# Fitting a nanobody to a bacterial pyrophosphokinase

A site that mixes oily side chains with charges and exposed backbone poses a chemical problem: a binder has to cover the nonpolar surface without stripping water from polar groups and leaving them unpartnered. Here that site belongs to bacterial 2-amino-4-hydroxy-6-hydroxymethyldihydropteridine pyrophosphokinase, an enzyme of folate synthesis, and the binder is a nanobody. All structures and binding effects below are computed predictions, not experimental findings.

Target sequence: MGKRVYLGLGSNLGNKEQIIKKAIDRIGERVGTVAAVSSFYKTEPWGYQSVHTFCNAAIAVDTDLSPEEVLLAVQAIERELGSKNHRKSDGSYADRLIDIDLLDYDGEVVDSYALVLPHPYMHKRTFVMEPLAEIAPQWRHPVLGKTAAEILAGLHA

Starting nanobody: QVQLVESGGGLVQAGDSLTLSCAASGRTFYLKAAGWFRQHPGKEREFVASIRSSDGYTYYADSVKGRFTISRDDVKNMVYLQMNSLKPEDTAVYYCAAAVFGPSGGSAEDYDYWGQGTQVTVSS

Computed backbone of the complex, before any changes:
């Protein structure tokens, strides 16, 4: 049967929601069945220049791919959406900045040179944990032993 | 699991150019961005430039845009900052930084790994 995977998505330039929705479509085509999609969370500008607002989401996917195959598929989607310089029919550029992060693969703990799961920094980032806790508040981090809701509460403290 | 080592700092004259290098080693495979920050005497670190790993997209602080260029060499795991038309106000300790999540903006809190810093001094 399929394996439950959680992915984080983020964009900080261009039409952020459109790019994220397009990434989710490609994930549905290449990775597996999208079982849940969080709300899109926009954050206030930080650091330099007010144009850097961020949009983040999390999704749940049921897949028959291995963890390594999921990683390769999401990296390919990132390159295709982010690295291609597509001109629109009117000659303008379509900026595409998308990051897709593999957060968890069926609660498996992986520690290889090429892949570490659960994502080693997910628990330290509100922009990861807030969307994840929306769609999977009871998901339990296999190393920390805490649920997504508990981890998020700790970040707000 | 990731080490960053800066080099190339020094004393130069206003108007000169200087190239900073940052060597990355260890488990670099999941780094999403690299960047440069600088710290003026008595002030907090400020963003200078960053480059995204997936497609090479670059961001620059307004104060350096047009004068500084960030680049990388994926084969050597190097990140460079080419600094042209240097001014006395560019005098600072320059830090290489790397992030495991994108997006990575101008906030130091978004960067997970840091080098030790290299001094750049621009005399008038």
């Amino acid at each position: 049967m399929g394996k439950r995977v959680y992915l984080g998505l983020g964009s900080n330039l261009g039409n952020k929601e459109q790019i994220i929705k397009k990434a989710i479509d490609r994930i549905g085509e290449r990775v597996g069945t999208v079982a849940a999609v969080s709300s899109f969370y926009k954050t206030e500008p930080w650091g330099y220049q007010s144009v850097h607002t961020f949009c983040n989401a999390a999704i749940a996917v049921d897949t028959d791919l291995s963890p390594e195959e999921v990683l390769l598929a999401v990296q390919a989607i990132e390159r295709e959406l982010g690295s291609k310089n597509h001109r629109k029919s009117d000659g303008s550029y379509a900026d595409r900045l998308i990051d897709i992060d593999l957060l968890d693969y069926d609660g498996e703990v992986v520690d290889s040179y090429a892949l570490v799961l659960p994502h080693p920094y997910m628990h330290k980032r509100t922009f990861v944990m807030e969307p994840l806790a929306e769609i999977a508040p009871q998901w339990r981090h296999p190393v920390l032993g805490k649920t997504a809701a508990e981890i998020l509460a700790g970040l707000h403290a | 699991q990731v080490q960053l080592v800066e080099s190339g700092g020094g004393l130069v004259q206003a108007g000169d150019s200087l190239t900073l290098s940052c060597a990355a080693s260890g488990r670099t495979f999941y780094l999403k961005a690299a960047g440069w920050f600088r710290q003026h005497p008595g002030k907090e670190r400020e963003f200078v430039a960053s480059i995204r790993s997936s497609d090479g997209y670059t961001y620059y602080a307004d104060s350096v845009k047009g004068r500084f260029t960030i680049s990388r060499d994926d084969v050597k795991n190097m990140v460079y900052l080419q600094m042209n038309s240097l001014k006395p106000e560019d005098t600072a300790v320059y830090y290489c930084a790397a992030a495991v999540f994108g997006p990575s903006g101008g906030s130091a809190e978004d960067y997970d790994y840091w080098g030790q810093g290299t001094q750049v001094t621009v005399s008038s």

Numbering runs sequentially along each chain, without an antibody scheme. Replacements are always in the binder, whose binding loops are CDR1, CDR2 and CDR3. Each mutant is made from and compared with the baseline, the best design so far, and its replacements are carried forward only if it becomes the new baseline.

## CDR3 and the aromatic contacts

Binder Phe101 sits among target Leu103, His119, Tyr121, Met122, Phe127 and Val128, also touching the target's Asp101 and Arg125. What does adding a hydroxyl through Phe101→Tyr do?

Prediction: The mutant is predicted to bind more weakly. Its position on the target is too uncertain to assign contacts, but the hydroxyl may lack room or a partner in this largely nonpolar pocket.

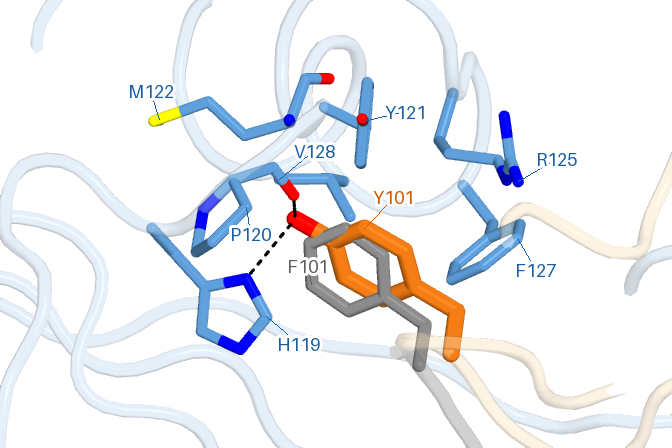
Phe101→Tyr, with the old side chain gray, the new one orange and target residues, including Met122 and Phe127, blue. Only one of the repeated predictions is pictured each time, with dashes for its possible hydrogen bonds; some don't hold up in repeat predictions, and the text doesn't count them.

Next door, binder Gly102 only grazes target Asp99 and Asp101. How does Gly102→Ala fare?

Prediction: Modelled binding is essentially unchanged. The new methyl rests against target Asp99, while binder Pro103 leaves target Asn12 and Phe54, and binder Ser104 picks up that ring. These gains and losses may cancel.

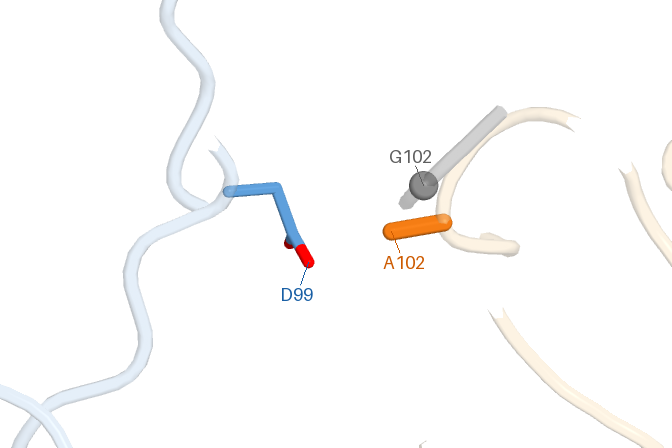
Gly102→Ala beside target Asp99.

Binder Gly26 in CDR1 makes a backbone hydrogen bond to target Tyr113, and binder Phe101 occupies its pocket. What follows from combining Gly26→Ser with Phe101→Trp?

Prediction: This pair is predicted to bind much more weakly, and no reliable arrangement of the complex emerges. Given the tyrosine result, the larger indole plausibly overfills the pocket, although the serine could share the blame.

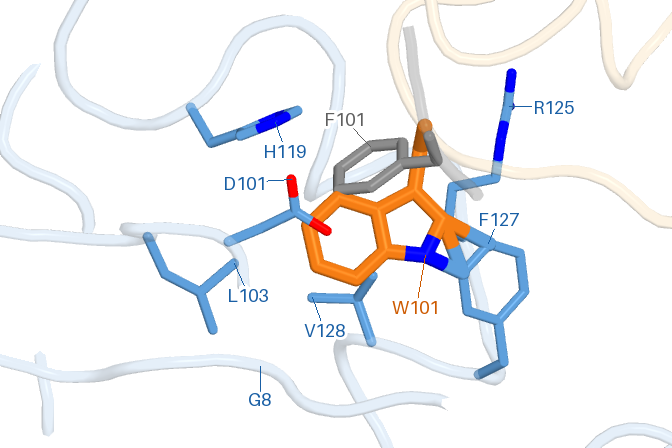
Phe101→Trp with target Leu103, His119, Phe127 and Val128.

The binder's own Tyr113, at the end of CDR3, lies against target Tyr121 and hydrogen-bonds to it. What is the effect of Tyr113→Thr?

Prediction: The nanobody is expected to bind more weakly, and its new contacts cannot be trusted. Threonine retains a hydroxyl, but probably has neither the reach nor the flat surface to engage the target ring.

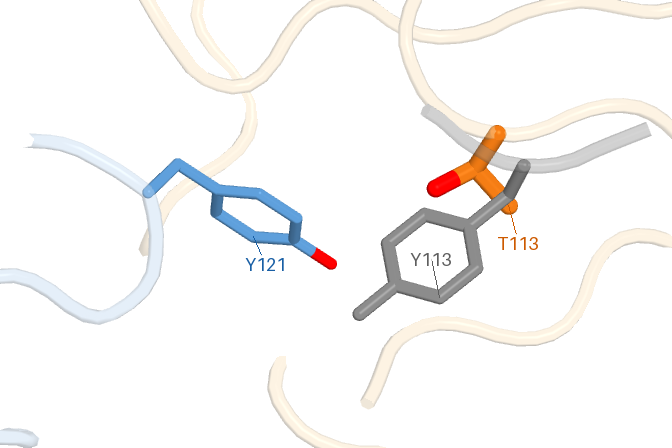
Binder Tyr113→Thr beside target Tyr121.

## CDR2 and the length of CDR3

Binder Ser54 in CDR2 has no lasting partner, while binder Val100 in CDR3 touches target His119 and Tyr121. What happens with Ser54→Ile and Val100→Ile together?

Prediction: Computed binding stays about the same. Binder Ile54 reaches target Gln75 and Arg79, and binder Ile100 adds contact with target Pro120 and a backbone hydrogen bond to target His119. The contacts do not explain why no benefit follows.

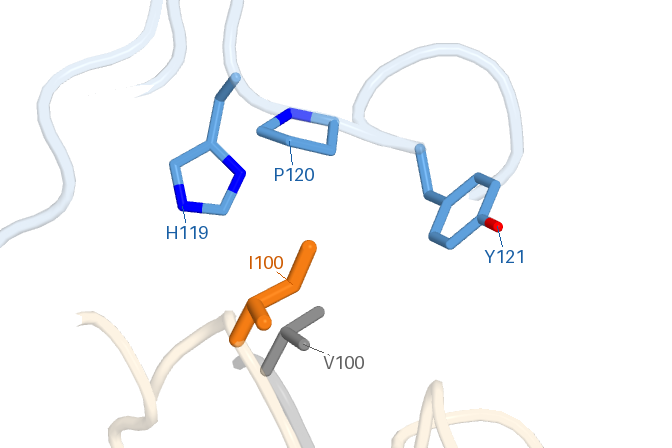
Val100→Ile with target His119, Pro120 and Tyr121.

Binder Asp55 in CDR2 leans on target Gly82 and Ser83. What comes of removing its side chain with Asp55→Gly?

Prediction: There is little change in predicted binding. Glycine only brushes that stretch. Elsewhere some contacts lapse and others form, including binder Arg27 with target Val116, suggesting that the aspartate contributes little that cannot be made up.

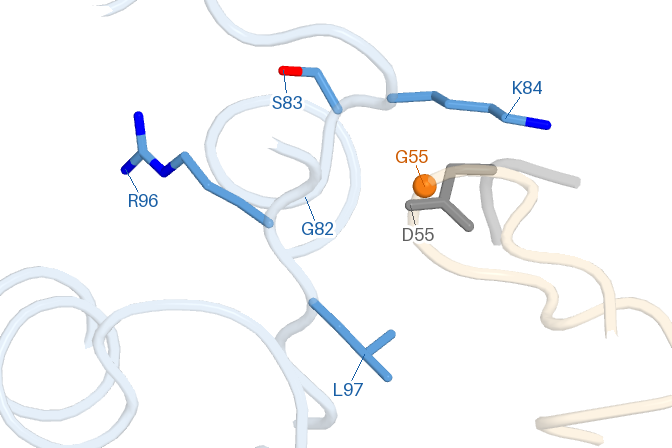
Asp55→Gly near target Gly82, Ser83 and Lys84.

In CDR3, binder Gly105 skims target Trp46 and Phe54, and binder Asp110 rests on the same tryptophan. How do Gly105→Asn and Asp110→Thr affect binding?

Prediction: The mutant is modelled as level with the baseline. The asparagine settles against target Phe54, while the threonine has no consistent partner. Contacts gained here and in the other loops may offset that loss.

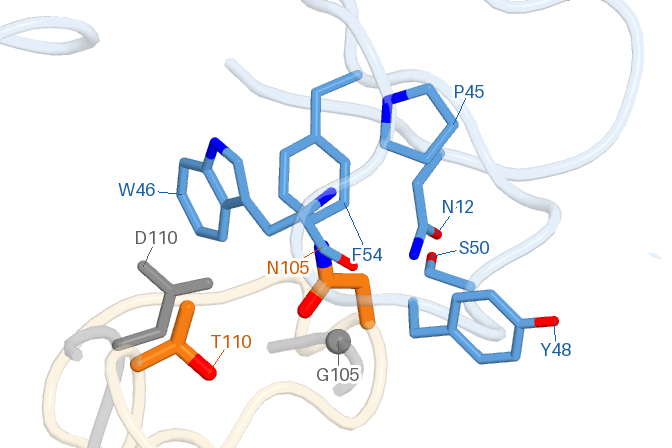
Gly105→Asn and Asp110→Thr with target Trp46, Tyr48 and Phe54.

Binder Phe101 reaches target Leu103 and Phe127 in its pocket, whereas binder Glu109 in CDR3 hardly meets target Arg125. What do Phe101→Ile and Glu109→Asp do together?

Prediction: The resulting design is predicted to bind more weakly. Isoleucine keeps part of the pocket but loses target Leu103, Tyr121 and Phe127, and the aspartate remains peripheral. Incomplete filling is the likely cause, though the replacements are not separated.

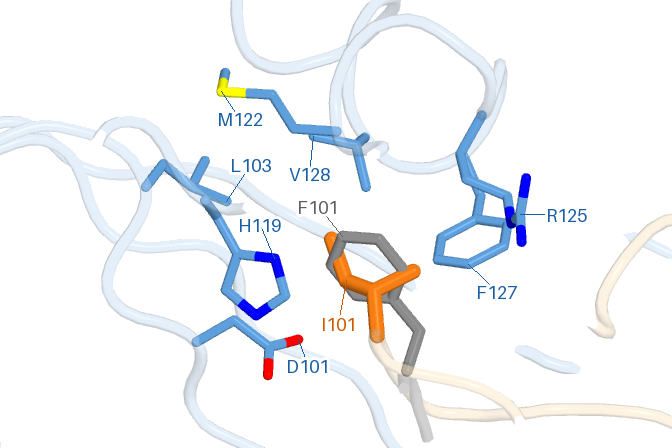
Phe101→Ile among target Leu103, Met122, Phe127 and Val128.

Binder Pro103 in CDR3 lies against target Gly10, Asn12 and Phe54. What if Pro103→Gln accompanies the same Glu109→Asp at the fringe of target Arg125?

Prediction: This mutant is predicted to bind more tightly, and both replacements enter the baseline. Glutamine hydrogen-bonds to target Thr43 and Asn56 and touches target Phe54 and Phe127. Binder Asp110 gains a backbone hydrogen bond to target Arg125, while binder Tyr113 loses its bond to target Tyr121. Since the new aspartate has no steady contact, the glutamine amide seems the likelier contributor, but it is not tested alone.

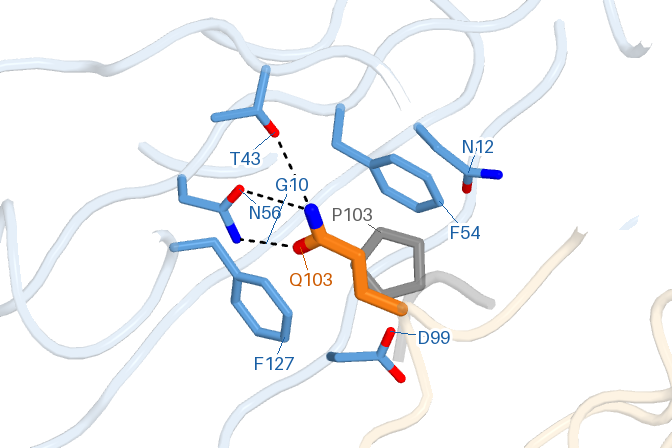
Pro103→Gln with target Thr43, Phe54, Asn56 and Phe127.

Farther along CDR3, binder Gly106 makes slight contact with target Trp46, Gly47 and Tyr48. Where does Gly106→Arg leave the design?

Prediction: It is expected to bind more weakly, even though arginine lies against target Trp46. That contact does not explain the result; perhaps the loop needs glycine's flexibility, or the charge is poorly accommodated.

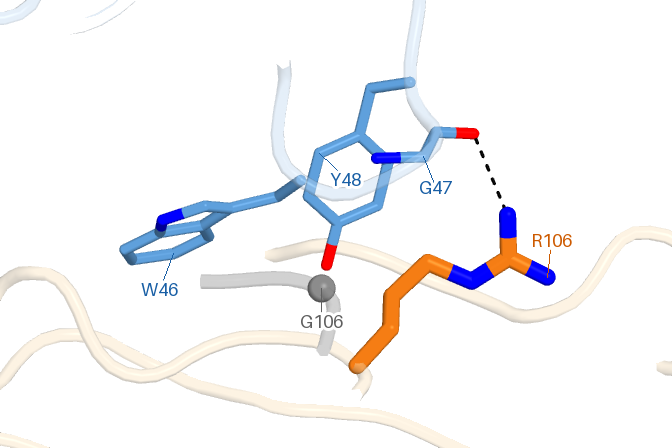
Gly106→Arg beside target Trp46, Gly47 and Tyr48.

## CDR1 and the surface around target Val116 and Pro120

In this baseline, binder Tyr30 in CDR1 covers target Val116 and Pro120, and binder Asp109 has no regular partner. What results from Tyr30→Val with the reversal Asp109→Glu?

Prediction: Modelled binding holds roughly steady, so the baseline keeps its tyrosine and aspartate. Valine scarcely reaches target Val116, and glutamate only grazes target Arg125. Unless their effects cancel, neither the ring nor the acid's length seems important.

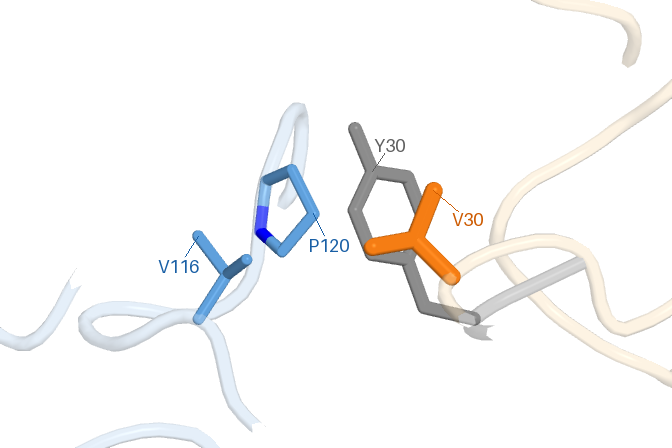
Tyr30→Val with target Val116 and Pro120.

Binder Tyr59 in CDR2 hydrogen-bonds to target Asn12, and binder Val100 touches target His119, Pro120 and Tyr121. How does Tyr59→Gly plus Val100→Phe compare?

Prediction: The double mutant is predicted to bind more weakly. Glycine gives up the hydrogen bond, phenylalanine meets the same residues as valine, and binder Ser107 leaves target Trp46. The lost tyrosine, the added bulk or both could outweigh the contacts gained elsewhere.

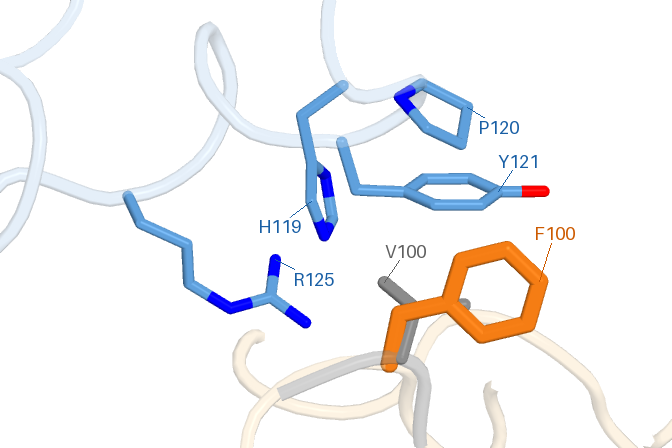
Val100→Phe with target His119, Pro120, Tyr121 and Arg125.

Binder Tyr30 still rests on target Val116 and Pro120. What does Tyr30→Glu do?

Prediction: With glutamate, the nanobody is predicted to bind more weakly. Only a faint contact with target Val116 remains, and binder Gln103 loses its hydrogen bond to target Thr43. Because the valine mutant sheds similar packing without evident cost, placing a charge beside this nonpolar patch is the more plausible problem.

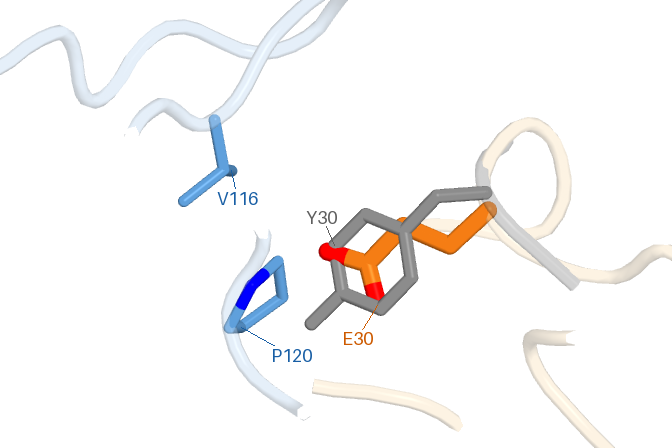
Tyr30→Glu with target Val116 and Pro120.

Binder Phe29 in CDR1 lies across target Tyr113, Ala114 and Leu115. What happens on making Phe29→Asn?

Prediction: The mutant is predicted to bind more tightly and becomes the baseline. Asparagine stays against target Tyr113 and hydrogen-bonds to its backbone, while binder Arg27 bonds to the backbone of target Ser112. Binder Arg52 loses its salt bridge to target Asp99. Pairing with exposed backbone appears to be worth more here than covering it with a ring.

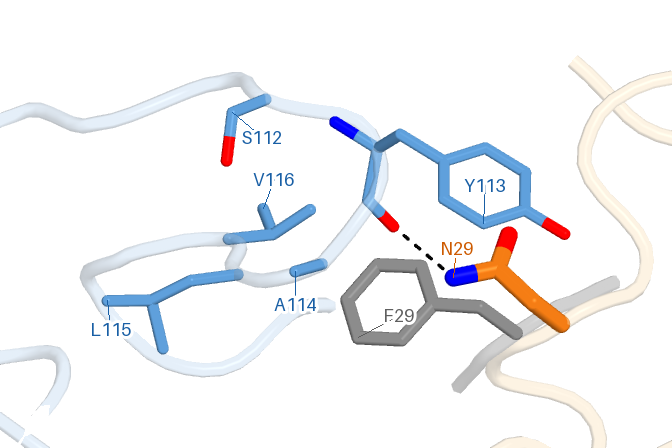
Phe29→Asn beside target Ser112, Tyr113, Ala114 and Leu115.

## The CDR2 edge and the middle of CDR3

Binder Tyr57 in CDR2 now only brushes target His52 and Tyr93, while binder Tyr113 still touches target Tyr121. What do Tyr57→Ala and Tyr113→Ser produce?

Prediction: This design is expected to bind far more weakly. Neither new residue keeps a partner, and the nanobody shifts, losing the hydrogen bond from binder Asn29 and the contact of binder Phe101 with target Met122. The earlier threonine result points toward the missing ring at binder position 113, though the alanine may add to the damage.

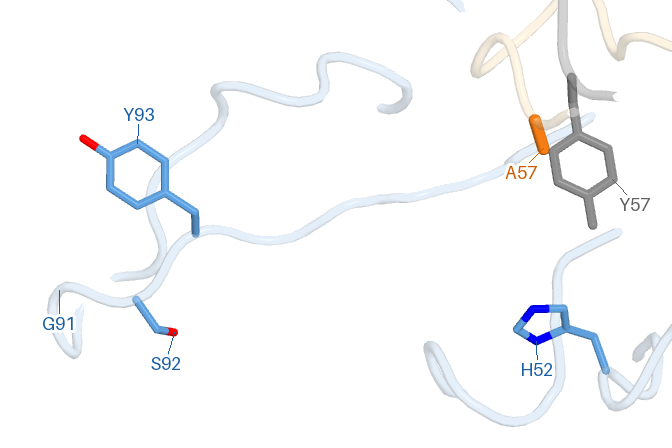
Tyr57→Ala near target His52 and Tyr93.

Binder Asn29 bonds to the backbone of target Tyr113, and binder Gln103 bonds to target Asn56 beside target Phe54 and Phe127. How does Asn29→Pro with Gln103→Ser fare?

Prediction: The pair is predicted to bind more weakly. Both residues keep their aromatic neighbours but lose those hydrogen bonds. Proline has no donor and serine is probably too short, so either could be responsible, despite salt bridges returning elsewhere.

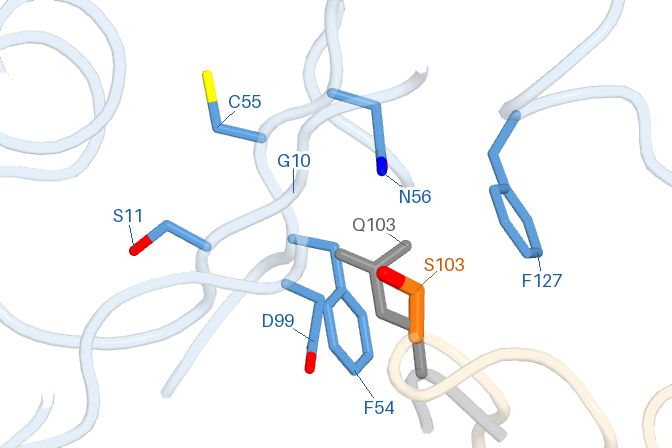
Gln103→Ser with target Phe54, Asn56 and Phe127.

Binder Tyr57 remains at the margin of target His52 and Tyr93, and binder Gly102 just reaches target Asp99. What is the effect of Tyr57→Met with Gly102→Ser?

Prediction: The nanobody is predicted to bind more tightly, and both replacements join the baseline. Serine hydrogen-bonds to target Asp99, methionine finds no stable partner, and binder Tyr59 gains contact with target Gln49. Since alanine at binder position 102 makes little difference, the hydroxyl is an attractive explanation, although methionine may help indirectly.

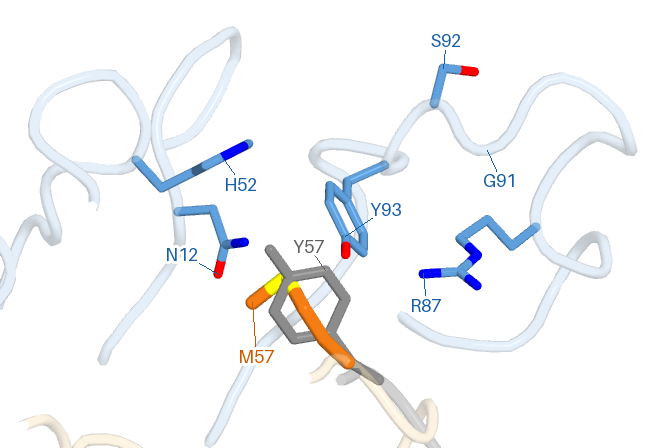
Tyr57→Met near target His52, Arg87 and Tyr93.

## The whole interface

The best design carries Phe29→Asn, Tyr57→Met, Gly102→Ser, Pro103→Gln and Glu109→Asp. It is predicted to bind much more tightly than the starting nanobody, with a confidently modelled interface.

Final sequence: QVQLVESGGGLVQAGDSLTLSCAASGRTNYLKAAGWFRQHPGKEREFVASIRSSDGMTYYADSVKGRFTISRDDVKNMVYLQMNSLKPEDTAVYYCAAAVFSQSGGSADDYDYWGQGTQVTVSS

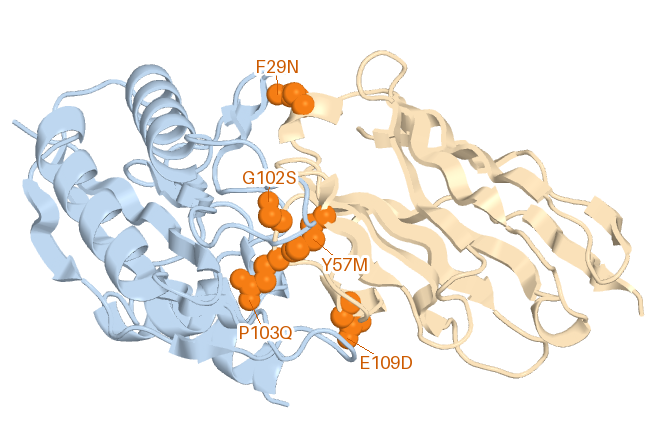
The final complex, with the target pale blue, the binder pale orange and side chains that differ from the start as orange spheres.

The predictions favor an interface built on CDR3. Binder Phe101 fills the pocket lined by target Met122, Phe127 and Val128, and binder Tyr113 supplies a ring against target Tyr121. Valine or isoleucine suits binder position 100. Binder Asp112 and Arg27 form salt bridges to target Arg125 and Asp111 respectively, though neither is tested by replacement.

Around this core, the models favor neutral polar side chains that reach a specific partner: binder Asn29 for the backbone of target Tyr113 and, on the evidence of paired replacements, binder Ser102 for target Asp99 and binder Gln103 for target Asn56.

In the binder, the predictions argue against resizing Phe101 or adding a hydroxyl to it, shrinking Tyr113, and placing glutamate at position 30 or arginine at position 106. Extra contact alone often brings no predicted gain; the favored binder keeps its aromatic anchors and gives the target's nearby polar groups hydrogen-bond partners.